User: The target is the endoribonuclease HigB: MIKSFRSRALKRFWGKGDASGLRPDWVKKITRQLDLLDQAVRPEDMDVVSYGFHALTGDRAGRFSVTVSRNWRLTFGFDGPDAVDVDVEDYHGS

The starting nanobody is: QVQLQESGGGLVQPGGSLRLSCAASGFTLSNDRMSWVRQAPGEGREWVSSINSIRDSTYYADSVKGRFTIARDNVKNTLYLLMDSLKSDDTAVYYCARKYRLYFKNIISWGQGTQVTVSS

Structure prediction before any mutation:
């Protein structure tokens, strides 16, 4: 299950249903992705067609990514069966 | 109402096997994350195994990997824990647990438990 968020906007959305911190065009996809992530018992459960699931590397080893939009990703880590530090990140690179 | 009823516990010798069952009523078991949790006397609860609604993906605690198998029968709406190579450290009350969300809160529903005792 989801245990923690890095994104304050995702935390408000998941914990209260407050979508004001999210772009309206993301809300449907983020809702589905968070529902799946909350059911996941390991990262590979997020390997769904069209999600672009992959492990991150380097300084972000142990984290994973799925696509929200062209330029935005949902990222997360795992601690045992639980998703942790869930965030929404700009993919433009540094 | 929602009910979880465990069975199949008992006394067994080290190296023996048991199959625990958890009959579910009031919900469809395959739609939720389901778990087996055990509690030895004077100890906290240990999450032993989980199975989810996404392709029946499974998790096992390191203490039971390779010895225990979680499975479910969707026709009977029943969760199983197949326990092999039992050790004295496996002695505990075993609970079936259902995790779901109500509004924006995580809820865990518990069964009554079934006793497993491993001794010579």

How does it sit on the target?

Model: The structures and binding outcomes here are all computed, not measured. Residues are numbered sequentially along each chain, without an antibody scheme.

The binder's CDR1 and CDR2 gather around target Q39, V41 and D45, with binder R33 also forming a salt bridge to target D82. CDR3 reaches target M1, D38 and the stretch from W14 to G17.

User: Binder S57 hydrogen-bonds to target D45. How would you characterise the impact of S57→P on the bound state?

Model: It is predicted to be greatly destabilised, and no reliable binding arrangement emerges. Proline removes the hydroxyl and restricts the backbone, so it may both break that bond and distort CDR2. The starting design remains the running best.

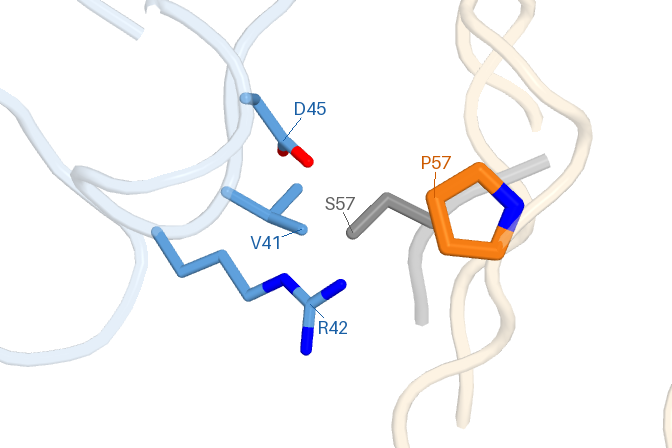
S57→P beside target V41, R42 and D45, with the old side chain gray, the new one orange and target residues blue. Dashes in these pictures mark polar contacts in a single prediction; a bond that most other predictions lack is treated as absent in the text.

User: Binder Y100, in CDR3, has no consistent target contact. Would swapping in Y100→V be an upgrade?

Model: Yes, a predicted upgrade, and this variant becomes the running best. Valine makes no lasting contact either, though binder R33 now rests against target Q39. The benefit may come indirectly through loop shape, but the contacts do not settle it.

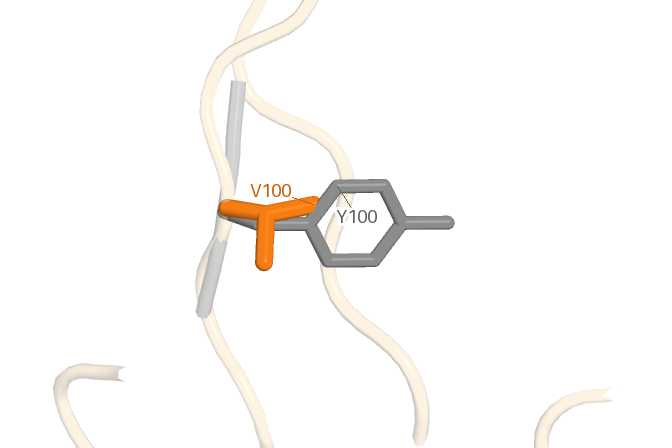
Y100→V, with no target residue near enough to be drawn.

User: Binder R33 touches target M1, Q39 and V41 and bonds to Q39, P81 and D82. Binder N52 touches target V41 and hydrogen-bonds to D45 and the Q39 backbone. Does R33→Y + N52→K make the binder stick better?

Model: No, predicted binding is far worse, with no dependable placement on the target. Disrupting this polar network is a likely cause, though neither replacement can be blamed alone.

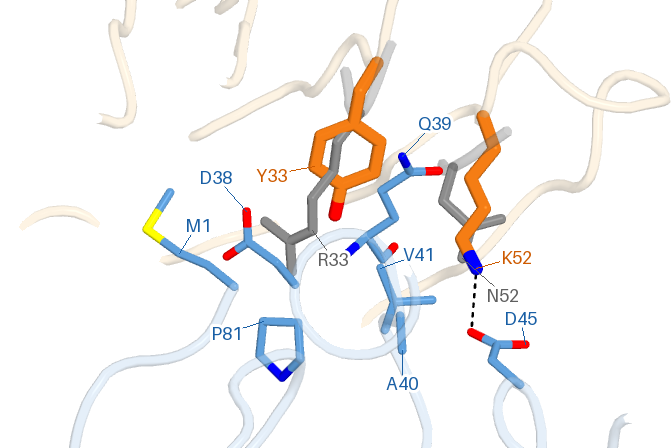
R33→Y + N52→K among target residues including Q39, V41, D45 and P81.

User: Near N52, binder I54 lies against target L36, Q39, A40 and D45. Does N52→F + I54→L bind better or worse than the running best?

Model: Worse; computed binding drops. F52 spreads over target L36, Q39, A40, V41 and D45 without asparagine's hydrogen bonds. L54 loses hold of the target, and binder S53 loses its hydrogen bond to target Q39. The ring may be taking space that position 54 used to fill.

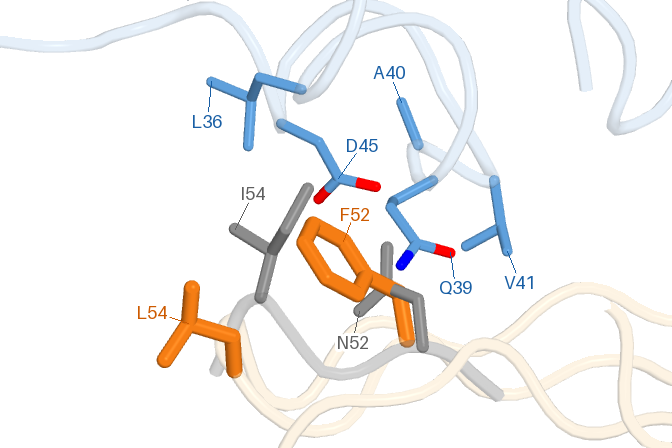
N52→F + I54→L beside target L36, Q39, A40, V41 and D45.

User: Binder Y59, in CDR2, covers target V41, G80 and P81. Is Y59→T harmful or helpful to the complex?

Model: Helpful, by prediction, so it joins V100 in the running best. T59 still meets target V41 and P81, while binder W47 now reaches target G80 and binder S50 reaches V41. Binder R33 gives up its backbone hydrogen bond to target Q39. A smaller side chain plausibly lets its neighbours settle closer.

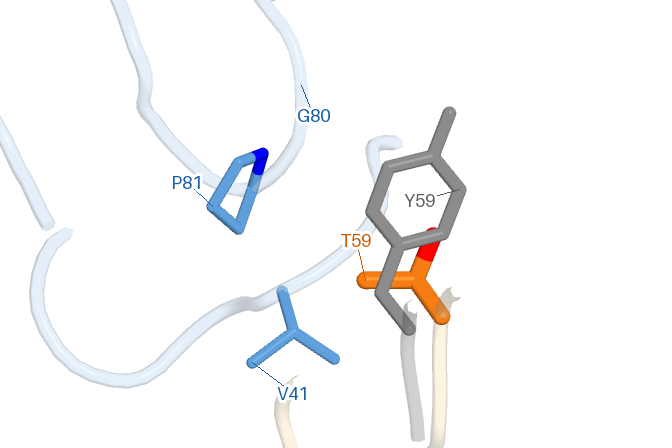
Y59→T beside target V41, G80 and P81.

User: Binder R101 lies against target W14 and hydrogen-bonds to its backbone. What does R101→M do to the bound state?

Model: The modelled complex is severely destabilised, with no trustworthy arrangement. Methionine is also long and flexible but cannot donate a side-chain hydrogen bond, which suggests that this bond helps anchor CDR3.

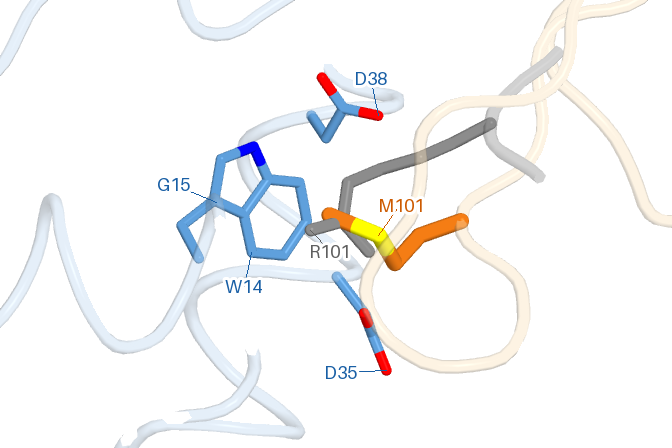
R101→M beside target W14, G15, D35 and D38.

User: Binder R55, in CDR2, only grazes target E44 and D45. Suppose someone swapped in R55→V. Is that an upgrade?

Model: No, a predicted downgrade. Valine finds no regular partner, and binder I54 loses contact with target D45. A long, positive side chain may suit this acidic patch even with little direct contact.

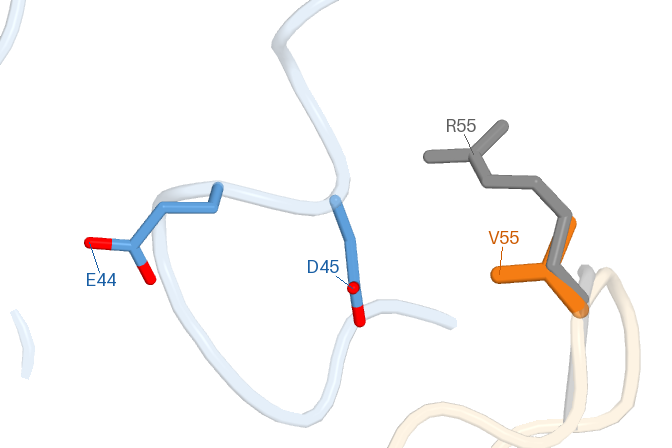
R55→V beside target E44 and D45.

User: Binder F104, in CDR3, rests on target G15, K16 and G17. Does F104→L improve binding?

Model: No, it is expected to be much worse, and the binder's placement becomes uncertain. Glycines leave the backbone exposed, and a flat ring probably covers that surface better than branched leucine.

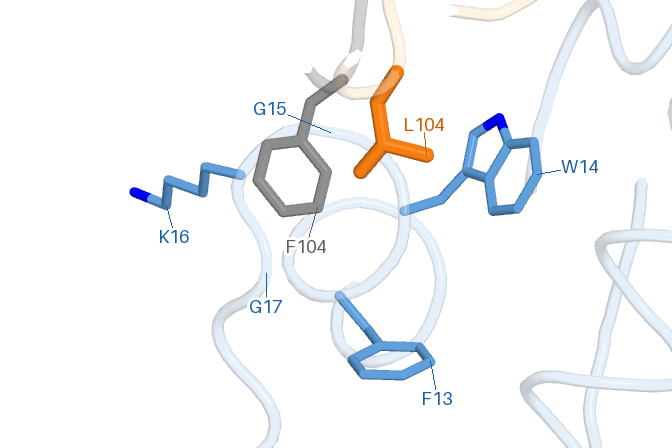
F104→L laid onto the earlier design's pose, beside target F13 through G17.

User: At that same contact, does F104→K bind better or worse than the running best?

Model: Far worse in the prediction, again without a convincing arrangement. Lysine also lacks the ring, and its charge may be unwelcome near target K16.

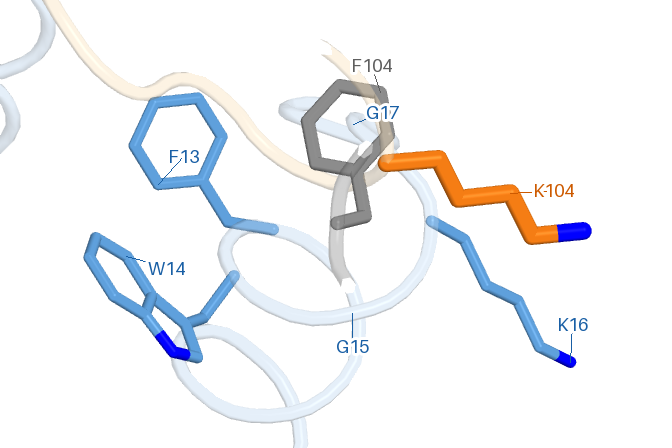
F104→K beside target F13 through G17.

User: Binder R33 now bonds to target D82 and the A40 and P81 backbones, while binder N52 still bonds to target Q39 and D45. Is R33→Q + N52→Y harmful or helpful?

Model: Very harmful, as computed, with no well-defined complex. Glutamine removes charge and reach, while tyrosine may crowd the site, but their effects cannot be separated.

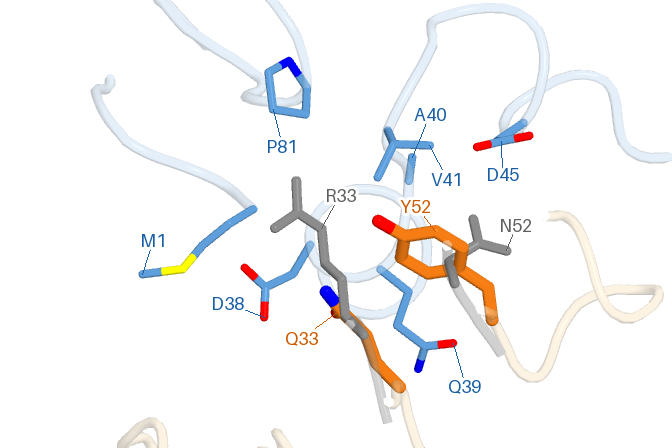
R33→Q + N52→Y among target residues including Q39, A40, D45 and P81.

User: Binder K99, in CDR3, touches target M1 and forms a salt bridge with D38. How does K99→H affect the bound state?

Model: It is predicted to be strongly destabilised. Histidine retains M1 but loses D38, and binder R33 and I54 lose their close fit against target Q39 and D45, respectively. Shorter and mostly neutral, histidine probably cannot maintain the link to D38.

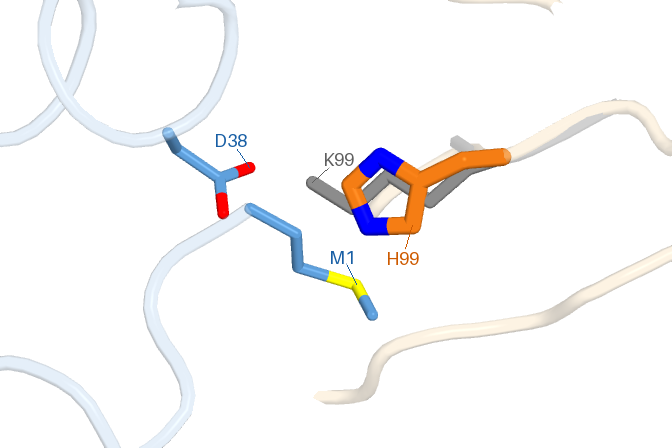
K99→H beside target M1 and D38.

User: In CDR2, binder S50 contacts target V41, which binder I51 only brushes. Would S50→V + I51→W be an upgrade?

Model: No, more of a wash by prediction, so the running best stands. V50 adds target P81, and W51 still only skims V41. Binder N52 and R55 gain contacts, but binder I54 loses target L36 and D45, so the changes may cancel.

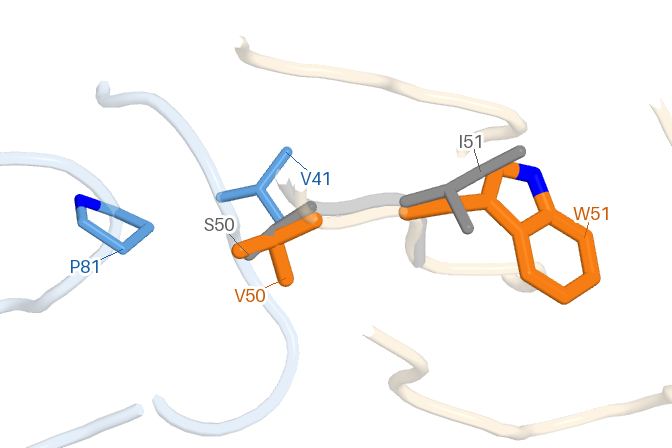
S50→V + I51→W beside target V41 and P81.

User: Given binder N52's bonds to target Q39 and D45, does N52→W alone make the binder stick better?

Model: No, modelled binding is worse. Tryptophan covers target L36, Q39, A40, V41 and D45 but makes neither hydrogen bond, and binder I54 loses L36, Q39 and D45. As with phenylalanine, the ring seems to displace a useful neighbour.

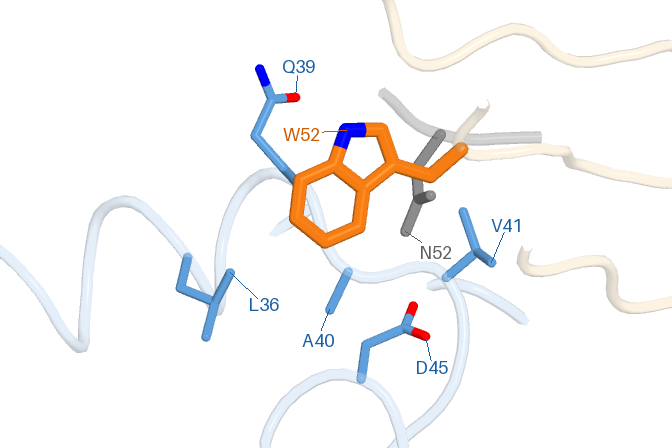
N52→W beside target L36, Q39, A40, V41 and D45.

User: Unlike N52, binder L102 in CDR3 has no persistent target contact. Does N52→I + L102→S bind better or worse?

Model: Much worse, according to the prediction. I52 touches target Q39, V41 and D45 without hydrogen bonds, binder I54 loses Q39 and D45, and S102 remains unengaged. Lost polarity at 52 is a plausible cause, though S102 could also alter its loop.

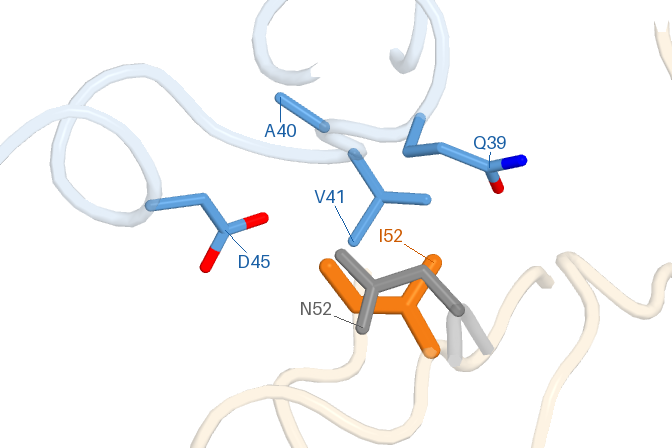
N52→I beside target Q39, A40, V41 and D45.

User: Binder N52 bonds to target Q39 and D45, and binder K99 pairs with target D38. Is N52→T + K99→Y harmful or helpful?

Model: Helpful, as computed, and both replacements enter the running best. T52 keeps the Q39 backbone bond and V41 contact but drops the D45 bond. Y99 lies against target M1 and D38 and hydrogen-bonds to D38. Binder I54 gains target A40, and binder R55 bonds to the target's E44 backbone.

Threonine stays small and polar, and tyrosine apparently reaches D38 where histidine does not, but neither can be credited alone.

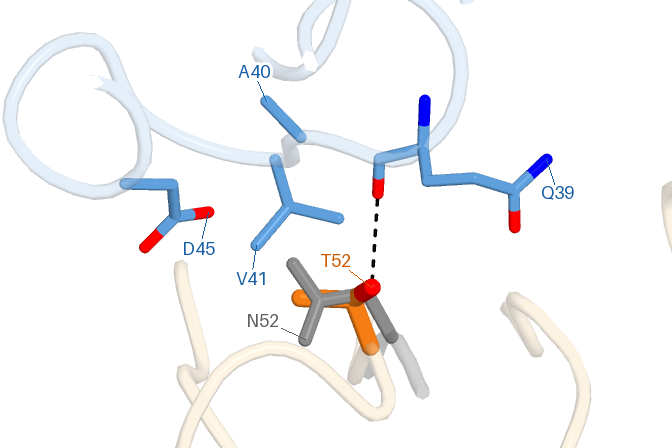
N52→T beside target Q39, A40, V41 and D45.

User: Binder R101 holds target W14, and binder F104 covers target G15 through G17. What is the impact of R101→L + F104→W on the bound state?

Model: It is heavily destabilised in the prediction, and the binder sits differently. L101 touches W14 without the hydrogen bond, while W104 has no stable contact. The missing bond, the larger ring or both may dislodge CDR3.

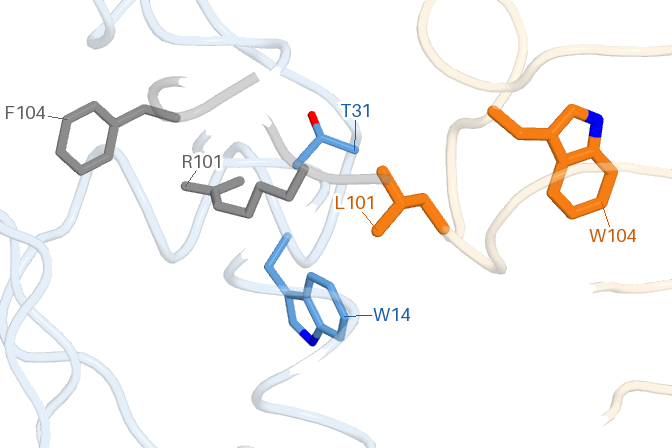
R101→L + F104→W beside target W14 and T31, with the old binder laid onto the new pose.

User: Binder R33 still touches target M1, Q39 and V41 and bonds to A40, P81 and D82. Would R33→K be an upgrade?

Model: No, predicted binding is about the same, and R33 stays. Lysine touches target Q39 and V41 and hydrogen-bonds to the D38 and A40 backbones. The D82 salt bridge therefore seems dispensable when a positive side chain finds backbone partners.

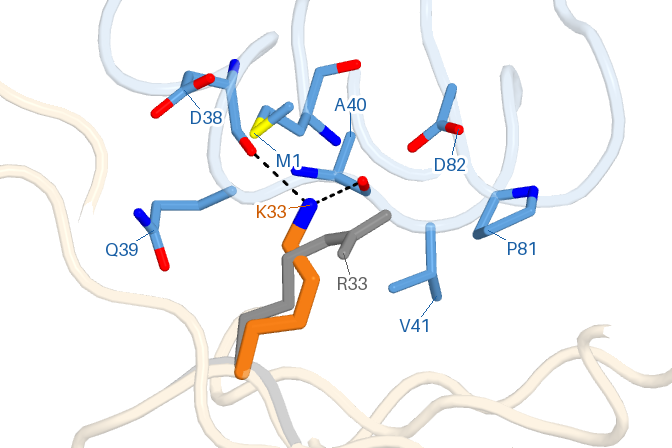
R33→K among target residues including D38, A40, P81 and D82.

User: Binder S50 meets target V41, and binder F104 spans target G15 through G17. Does S50→M + F104→E make the binder stick better?

Model: No, computed binding is far worse. M50 adds target P81, while E104 loses target G17. Also lost are binder R33's bond to target A40, binder Y99's bond to target D38 and binder W47's contact with target G80. Removal of the ring fits the other results at 104, though methionine may contribute.

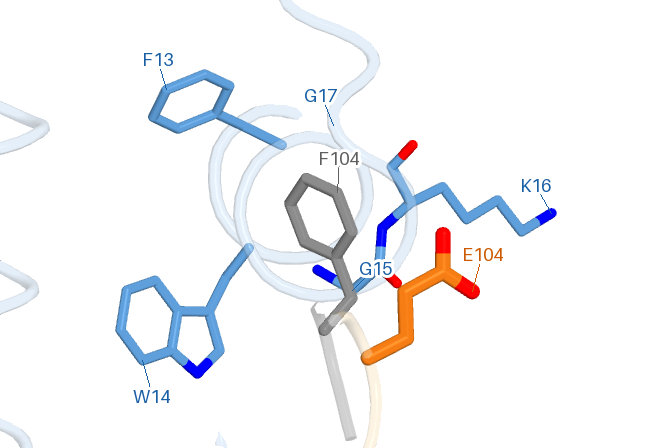
F104→E beside target F13 through G17.

User: Binder R55 now hydrogen-bonds to the target's E44 backbone. Does R55→I bind better or worse than the running best?

Model: Worse; expected binding drops. Isoleucine does not engage the target, and binder I54 loses target A40 and D45. Together with the valine result, this suggests that arginine helps hold the loop near the acidic patch.

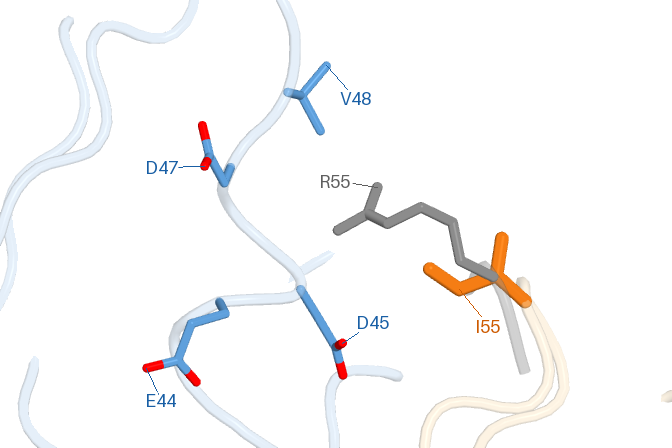
R55→I beside target E44, D45, D47 and V48.

User: Which design is best overall?

Model: The one carrying N52→T + Y59→T + K99→Y + Y100→V, which has a confidently modelled interface and is predicted to bind far better than the start.

Its sequence is: QVQLQESGGGLVQPGGSLRLSCAASGFTLSNDRMSWVRQAPGEGREWVSSITSIRDSTTYADSVKGRFTIARDNVKNTLYLLMDSLKSDDTAVYYCARYVRLYFKNIISWGQGTQVTVSS

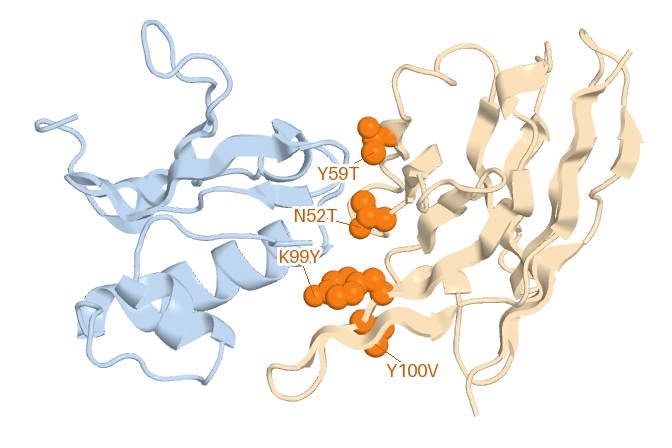
The whole final complex, with the target pale blue, the binder pale orange and side chains that differ from the start as orange spheres.

User: What does this target want from a binder?

Model: Around target Q39, V41 and D45, the predictions favor a small side chain at binder position 52 that hydrogen-bonds to the Q39 backbone and leaves room for hydrophobic I54. Nearby on the binder, they favor arginine or lysine at 33, arginine at 55, serine at 57 and compact threonine at 59.

In CDR3, they favor a side chain at 99 that can bond to target D38, valine over tyrosine at 100, arginine at 101 for the target's W14 backbone, and phenylalanine at 104 against target G15 through G17.

They argue against bulky or purely hydrophobic residues at binder position 52, branched hydrophobic ones at 55, proline at 57, histidine at 99, and giving up either R101 or F104.